# Minibinder variants against the nitrite reductase small subunit

The target is the bacterial nitrite reductase (NAD(P)H) small subunit.

Target sequence: MSALPVSPASTGWRAVCTRADLVAGSGVVALVDGQQIALFYLPDSPGQAVYALANKDPQSGANVIGRGIVGHLGGELVVASPMYKQHFRLRDGQCVEDATQVLRTWPARLQGDAVDILMD

Starting binder: SYEANKRNAKSYIRDLVEISDGYPPEKRAGFFEDLIDAAEDFYNESNSPDMKQFYQKKIEAAEKELAKVKAQ

Predicted complex (target, then binder):
Amino acid sequence: MSALPVSPASTGWRAVCTRADLVAGSGVVALVDGQQIALFYLPDSPGQAVYALANKDPQSGANVIGRGIVGHLGGELVVASPMYKQHFRLRDGQCVEDATQVLRTWPARLQGDAVDILMD
Amino acid sequence: SYEANKRNAKSYIRDLVEISDGYPPEKRAGFFEDLIDAAEDFYNESNSPDMKQFYQKKIEAAEKELAKVKAQ
């Protein structure tokens, strides 16, 4: 039995909101299957325009990541959590200050007017 | 763009005020103190005058809210 590739365009992508729901340079929060997911919209970024991370700050347990400030630290694109000044990389969720803390991330994209995340 | 970022600075502060209303004044102060510290870090990292101005405006707005919390 060989595993055949499944088309990425048809599998696991889920529209969670619309482009109009996004706020440039900032985060908004979507509730998806009981999970709060912070969506960051960076339309002027040369790379990825939308990032999806868990909204729950792992240290405080507070659902505040989407309210964080986005910027660069050490050349990395990060969000600063408002509760403890910790910085999480948008690309993989890794906390810069504490290697034991990571936010779950999901692939995210703009598909026409829809904002999709890849959920399997 | 910088114009979108400037508008989002005002939206960001409004959101933190709304979150902080459910906490005692000391915790409300902490939200704005942490914002100021984070924005100062990004200010210092940036080589862009426009981005430095953006972070400075976030700092100034947060300082106004912090002063309101402390006056209670």

All structures and effects described here come from computation, not from experiment.

1. N8I/I19E/F42N edits the starting binder, the first incumbent. Binder N8 rests on target V23, I19 grazes target R67, and F42 sits among target I69, V70, G71, H72, V78, A80 and H87. The predicted result for binding is a loss relative to the incumbent. The variant cannot be placed reliably on the target. Removal of the well-surrounded phenyl ring is the likeliest cause, though the edits are not separated here.

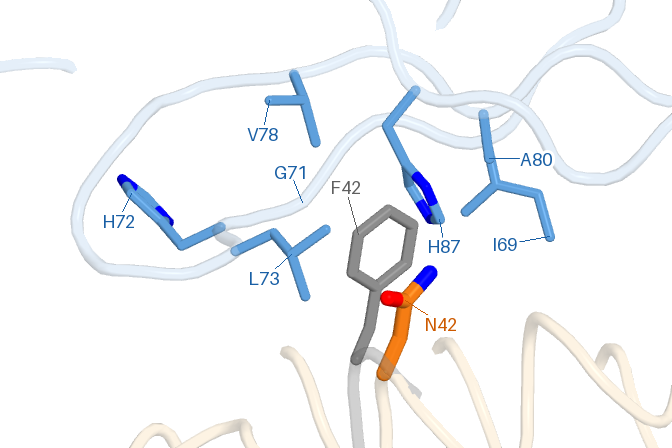
F42N laid onto the incumbent's pose, with the old side chain gray, the new one orange, and target residues including I69, H72 and H87 blue. The close-ups each come from a single predicted structure, whose polar contacts are dashed; the description keeps to bonds found in a majority of the models.

2. F42S alone swaps that ring, which lies against the target's strands, for a small hydroxyl side chain. Predicted binding is down against the incumbent. Again no dependable pose emerges, suggesting that serine leaves too much of this patch uncovered.

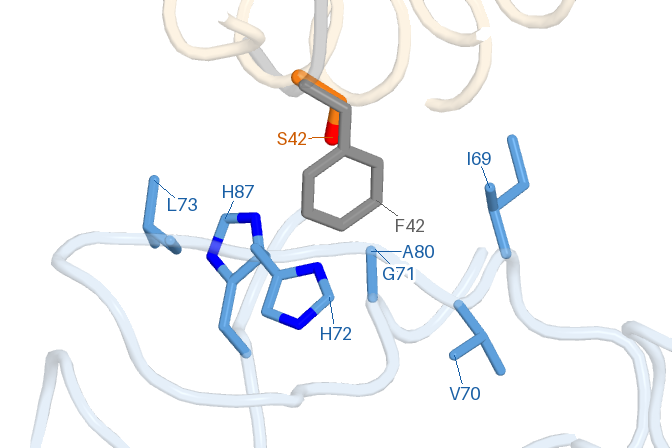
F42S laid onto the incumbent's pose, near target I69, V70, H72 and A80.

3. F42R puts a long, positively charged side chain at the same site. Interaction with the target is expected to be disfavoured, and the binder's placement is uncertain. Bulk alone apparently cannot replace a nonpolar ring, perhaps because burying a charge is costly.

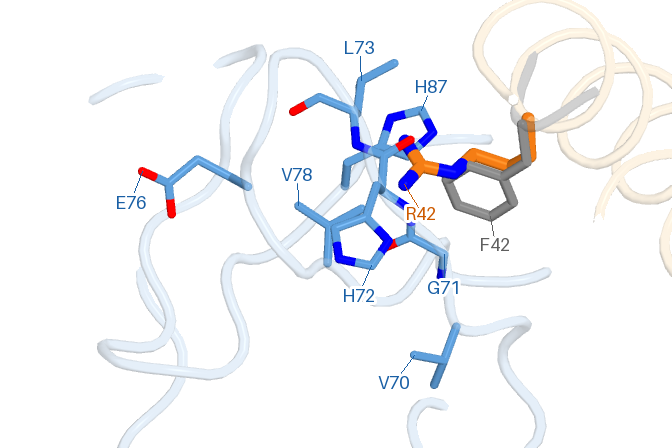
F42R laid onto the incumbent's pose, near target H72, E76, V78 and H87.

4. D37V/A39V/E45D edits binder helix 2, where D37 forms a salt bridge with target K85, A39 skims target I69 and E45 lies against target H72. The modelled interaction roughly matches that of the incumbent, which stays. In a shifted pose, the new valines meet target K85 and I69, while D45 touches target L73 and hydrogen-bonds to the G74 backbone. Binder E18 gains a salt bridge to target R67, but binder N8 and Y12 lose packing, so gains and losses may cancel.

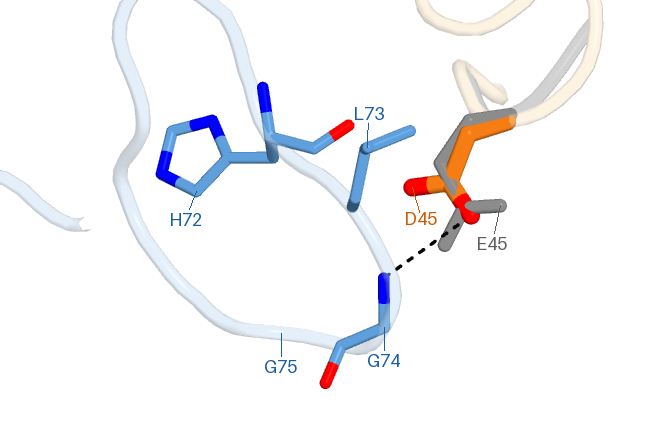
E45D beside target H72, L73, G74 and G75.

5. E45V replaces the glutamate on target H72 with a short, branched, nonpolar residue. With this edit, predicted binding weakens. No reliable pose is available to inspect. Since aspartate is tolerated in variant 4, albeit with other edits, the missing carboxylate may be the problem.

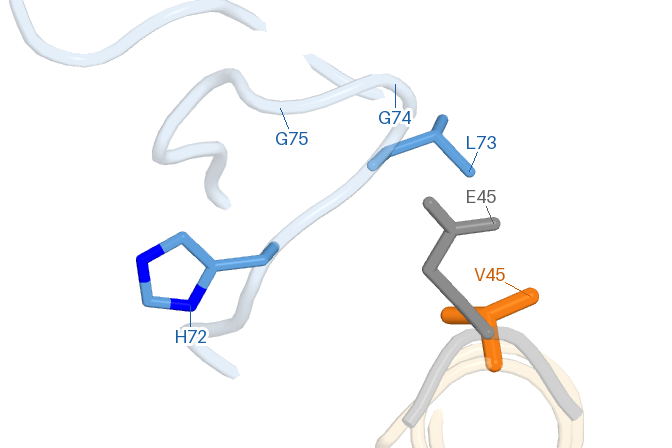
E45V with target residues H72 through G75.

6. E45Y offers target H72 an aromatic ring in place of the same glutamate. Relative to the incumbent, the variant is predicted to bind worse. The pose is again unresolved. Losses with both a small and a large uncharged residue suggest that the acidic group matters more than size.

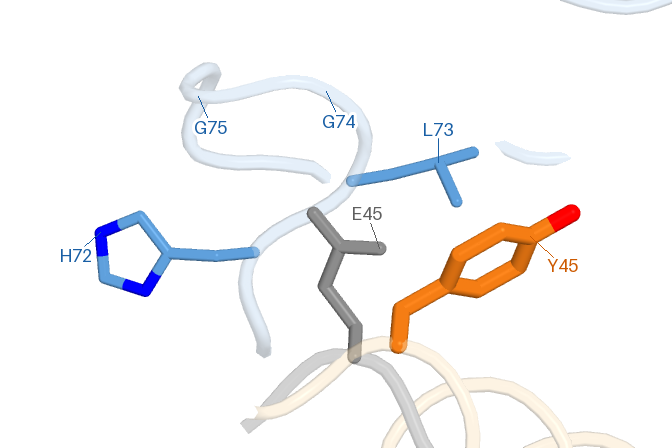
E45Y next to target H72, L73, G74 and G75.

7. S1K changes the binder's first residue, which has no stable contact with the target. The computed result is near parity with the incumbent, and the edit is not kept. The binder shifts: K1 brushes target L31 and D33, Y2 reaches target A15 and V16, and K6 meets target D21. Lost contacts with target V23 and G68 may offset these additions.

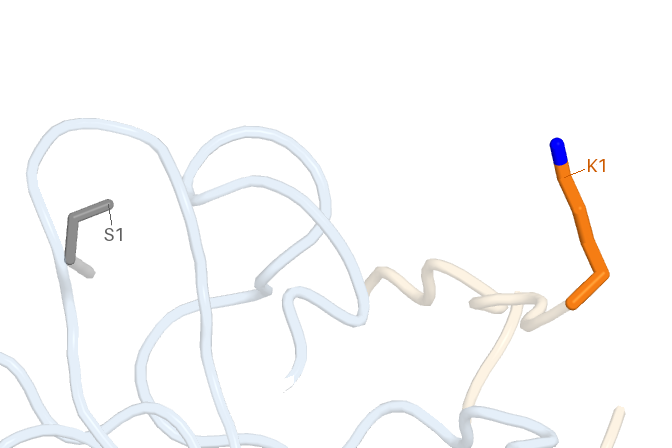
S1K with the old binder laid onto the new pose and no target residue near enough to draw.

8. N8Q lengthens the helix 1 amide that rests on target V23. Predicted binding is about flat against the incumbent, which stays. The pose moves, leaving Q8 only glancing off target V29 and R67 while binder Y2 settles on target C17 and T18. Asparagine therefore seems replaceable in this background.

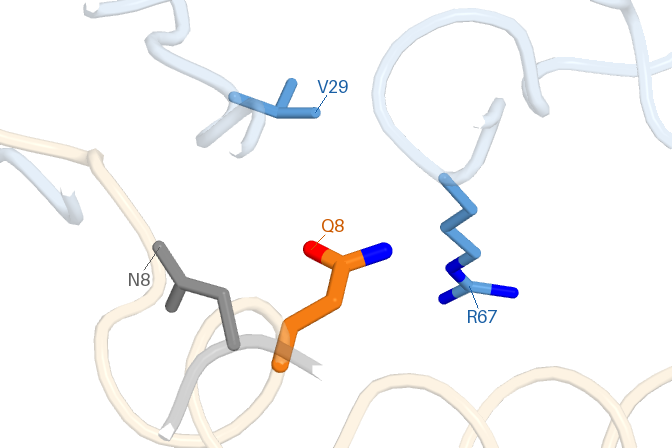
N8Q near target V29 and R67, with the old binder laid onto the new pose.

9. Y12W enlarges a helix 1 aromatic that hydrogen-bonds to the backbone of target R67 and lies along R67, G68 and I69. Interaction with the target is predicted to be strongly favoured, and the variant becomes the incumbent. W12 keeps the hydrogen bond and the packing on target R67 and I69. Binder L35 moves from target I69 to P82, and binder N8 leaves target V23. The broader indole may cover this surface more snugly, but the contacts alone do not explain so large a gain.

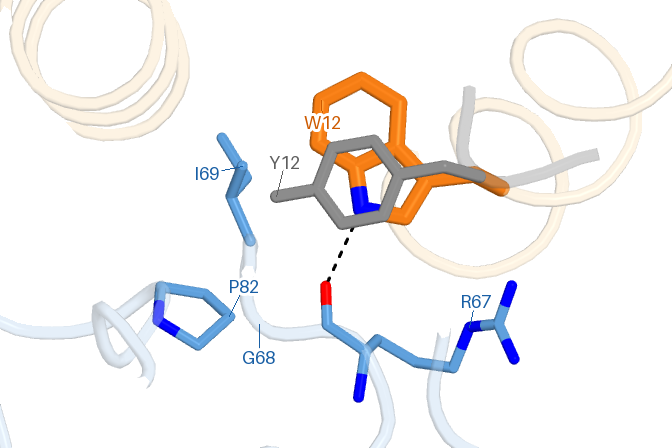
Y12W among target R67, G68, I69 and P82.

10. Y23L edits a binder loop residue that leans on target M83. Carrying it, the binder forms a modelled interaction stronger than the incumbent's, and the edit is kept. L23 only grazes that methionine. Binder N8 gains a hydrogen bond to target S26, and binder I19 takes over from W12 in packing against target R67. A smaller loop residue may let helix 1 seat differently.

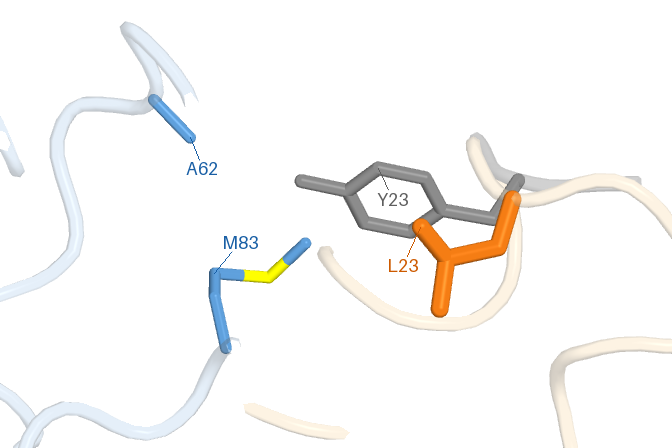
Y23L near target A62 and M83.

11. A38I enlarges a helix 2 alanine that scarcely reaches target I69 and A80. With this edit, predicted binding holds steady, so the incumbent stays. I38 fits against target I69, A80 and K85, while binder D37 loses its packing on that lysine. The isoleucine may be trading one contact for others with little net benefit.

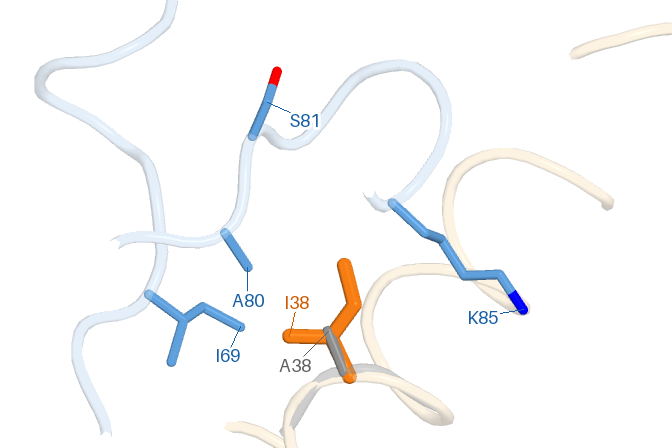
A38I among target I69, A80, S81 and K85.

12. A38I/F54L/K57L combines the same edit with two in helix 3, where F54 covers target G25 and K57 makes no lasting target contact. Relative to the incumbent, the variant is predicted to bind better, and all three edits carry forward. I38 packs as in variant 11, L54 still covers target G25, and L57 stays off the target. Binder N8 trades target S26 for V23 and a hydrogen bond to the A24 backbone, and binder E45 reaches target L73. As A38I alone is neutral, the gain seems to need one or both helix 3 edits, possibly together with I38.

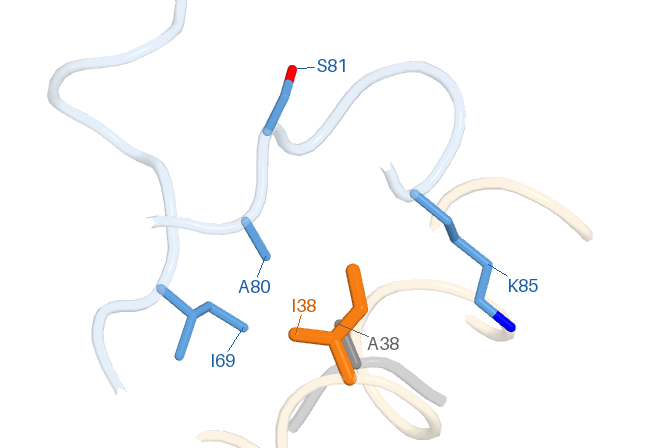
A38I in the combined variant, with target I69, A80, S81 and K85.

13. F31M replaces a helix 2 ring resting on target P82 with a flexible side chain. The predicted result is parity with the incumbent, which remains. M31 hardly reaches the proline, but binder I19 and L35 pick up target R67 and I69 respectively, which may compensate.

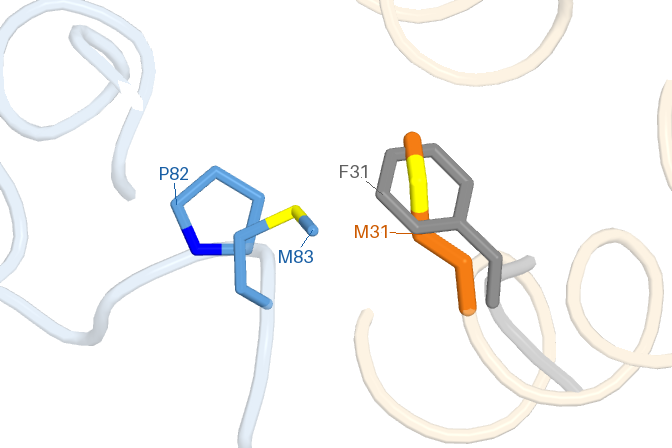
F31M beside target P82 and M83.

14. N8T/L16R/D37N alters three binder contacts: N8 with target V23 and A24, L16 with target P82, and the D37 salt bridge with target K85. Predicted binding is sharply down against the incumbent. T8 retains target V23, while N37 disengages and binder D34 takes up the salt bridge. R16 hydrogen-bonds to the backbone of target R67, bringing two positive charges close, and binder W12 loses its own bond there. Repulsion and this displacement are plausible causes, although L16R is not tested alone.

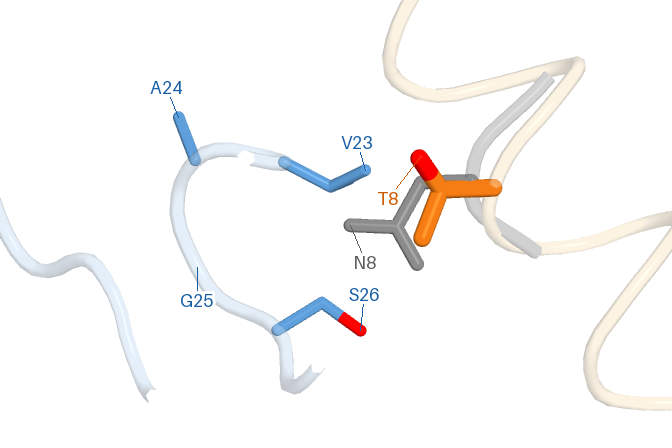
N8T alongside target V23, A24, G25 and S26.

15. W12I/D15E/L54K replaces the indole on target R67 and I69, the aspartate paired with target R67, and the leucine on target G25. Interaction is expected to be strongly disfavoured relative to the incumbent. I12 merely brushes target S26, E15 preserves the salt bridge, and K54 hydrogen-bonds to the backbone of target A24, from which binder N8 withdraws. Losing the indole's packing and hydrogen bond is the likeliest cause, but the other edits may contribute.

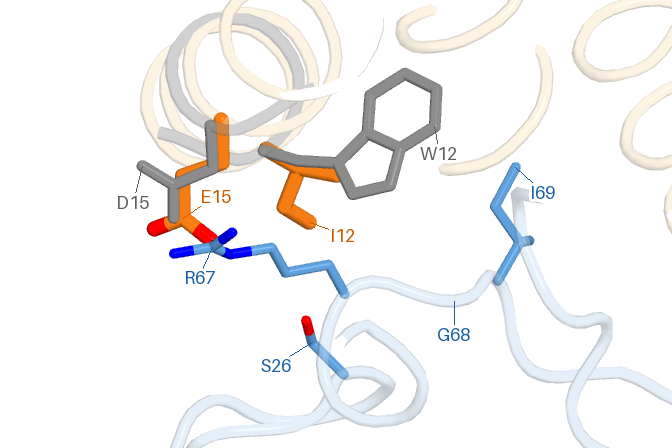
W12I and D15E with target S26, R67, G68 and I69.

16. W12Y restores the starting tyrosine where the indole contacts target R67 and I69. The modelled interaction is weaker than the incumbent's. Y12 touches target I69 but makes no backbone hydrogen bond in this background, and binder D15 loses its salt bridge to target R67. Together with variant 9, this suggests that tryptophan seats helix 1 better against that target loop.

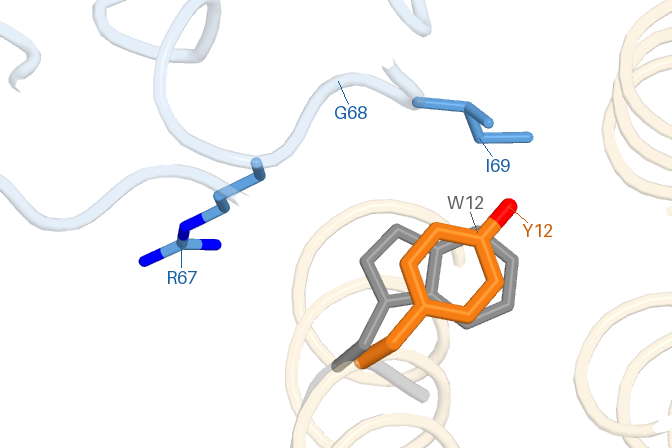
W12Y beside target R67, G68 and I69.

17. L23M/F42I/M51V edits the loop leucine grazing target M83, the phenylalanine on the target's strands, and a helix 3 methionine on target G25. With these edits, predicted binding weakens greatly, and the incumbent stays. M23 packs against target M83, but I42 holds only target I69 and V70, and V51 scarcely reaches target A24 and G25. The salt bridge from binder D37 also disappears. Variants 2 and 3 point to the lost ring as a likely cause, though F42I is not isolated.

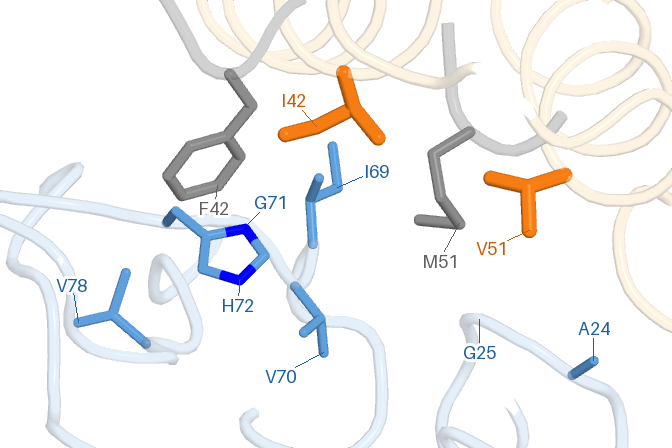
F42I and M51V with target residues including G25, I69, V70 and H72.

The best design overall is variant 12, which carries Y12W/Y23L/A38I/F54L/K57L. It is predicted to bind far better than the start, with a confidently modelled interface.

Final binder: SYEANKRNAKSWIRDLVEISDGLPPEKRAGFFEDLIDIAEDFYNESNSPDMKQLYQLKIEAAEKELAKVKAQ

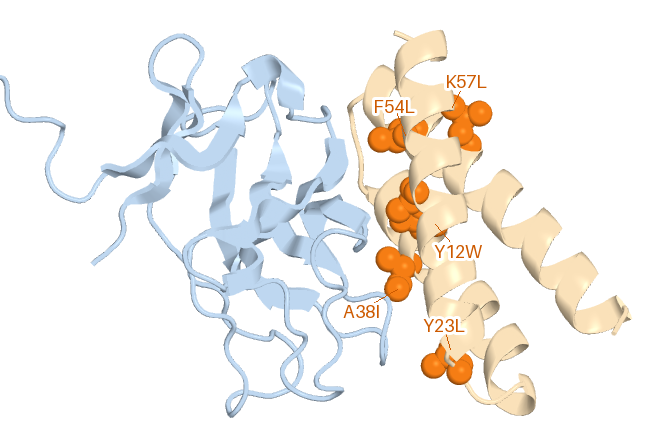
The final complex, with the target pale blue, the binder pale orange, and side chains that differ from the start as orange spheres.

The predictions favour two aromatic anchors on the binder. Phenylalanine at 42 covers the target strands at I69 to H72, V78, A80 and H87. Tryptophan at 12 lies on target R67 and I69 and hydrogen-bonds to the R67 backbone. An acidic residue is preferred at binder position 45, beside target H72 to G75. Binder D15 and D37 pair with target R67 and K85, although the latter bridge appears dispensable in variant 4.

Nonpolar binder residues complete the surface: L16, F31 and L35 on target P82, I38 near target A80, M51 and L54 on target G25, and the Y55 ring on target I69 and V70. Leucine is favoured over tyrosine at binder position 23, while positions 1, 8, 31 and 38 tolerate some change. The predictions argue against small polar or charged residues at 42, valine or tyrosine at 45, and tyrosine at 12. On the weaker evidence of combined edits, they also disfavour isoleucine at either anchor and a positive charge at 16, next to target R67.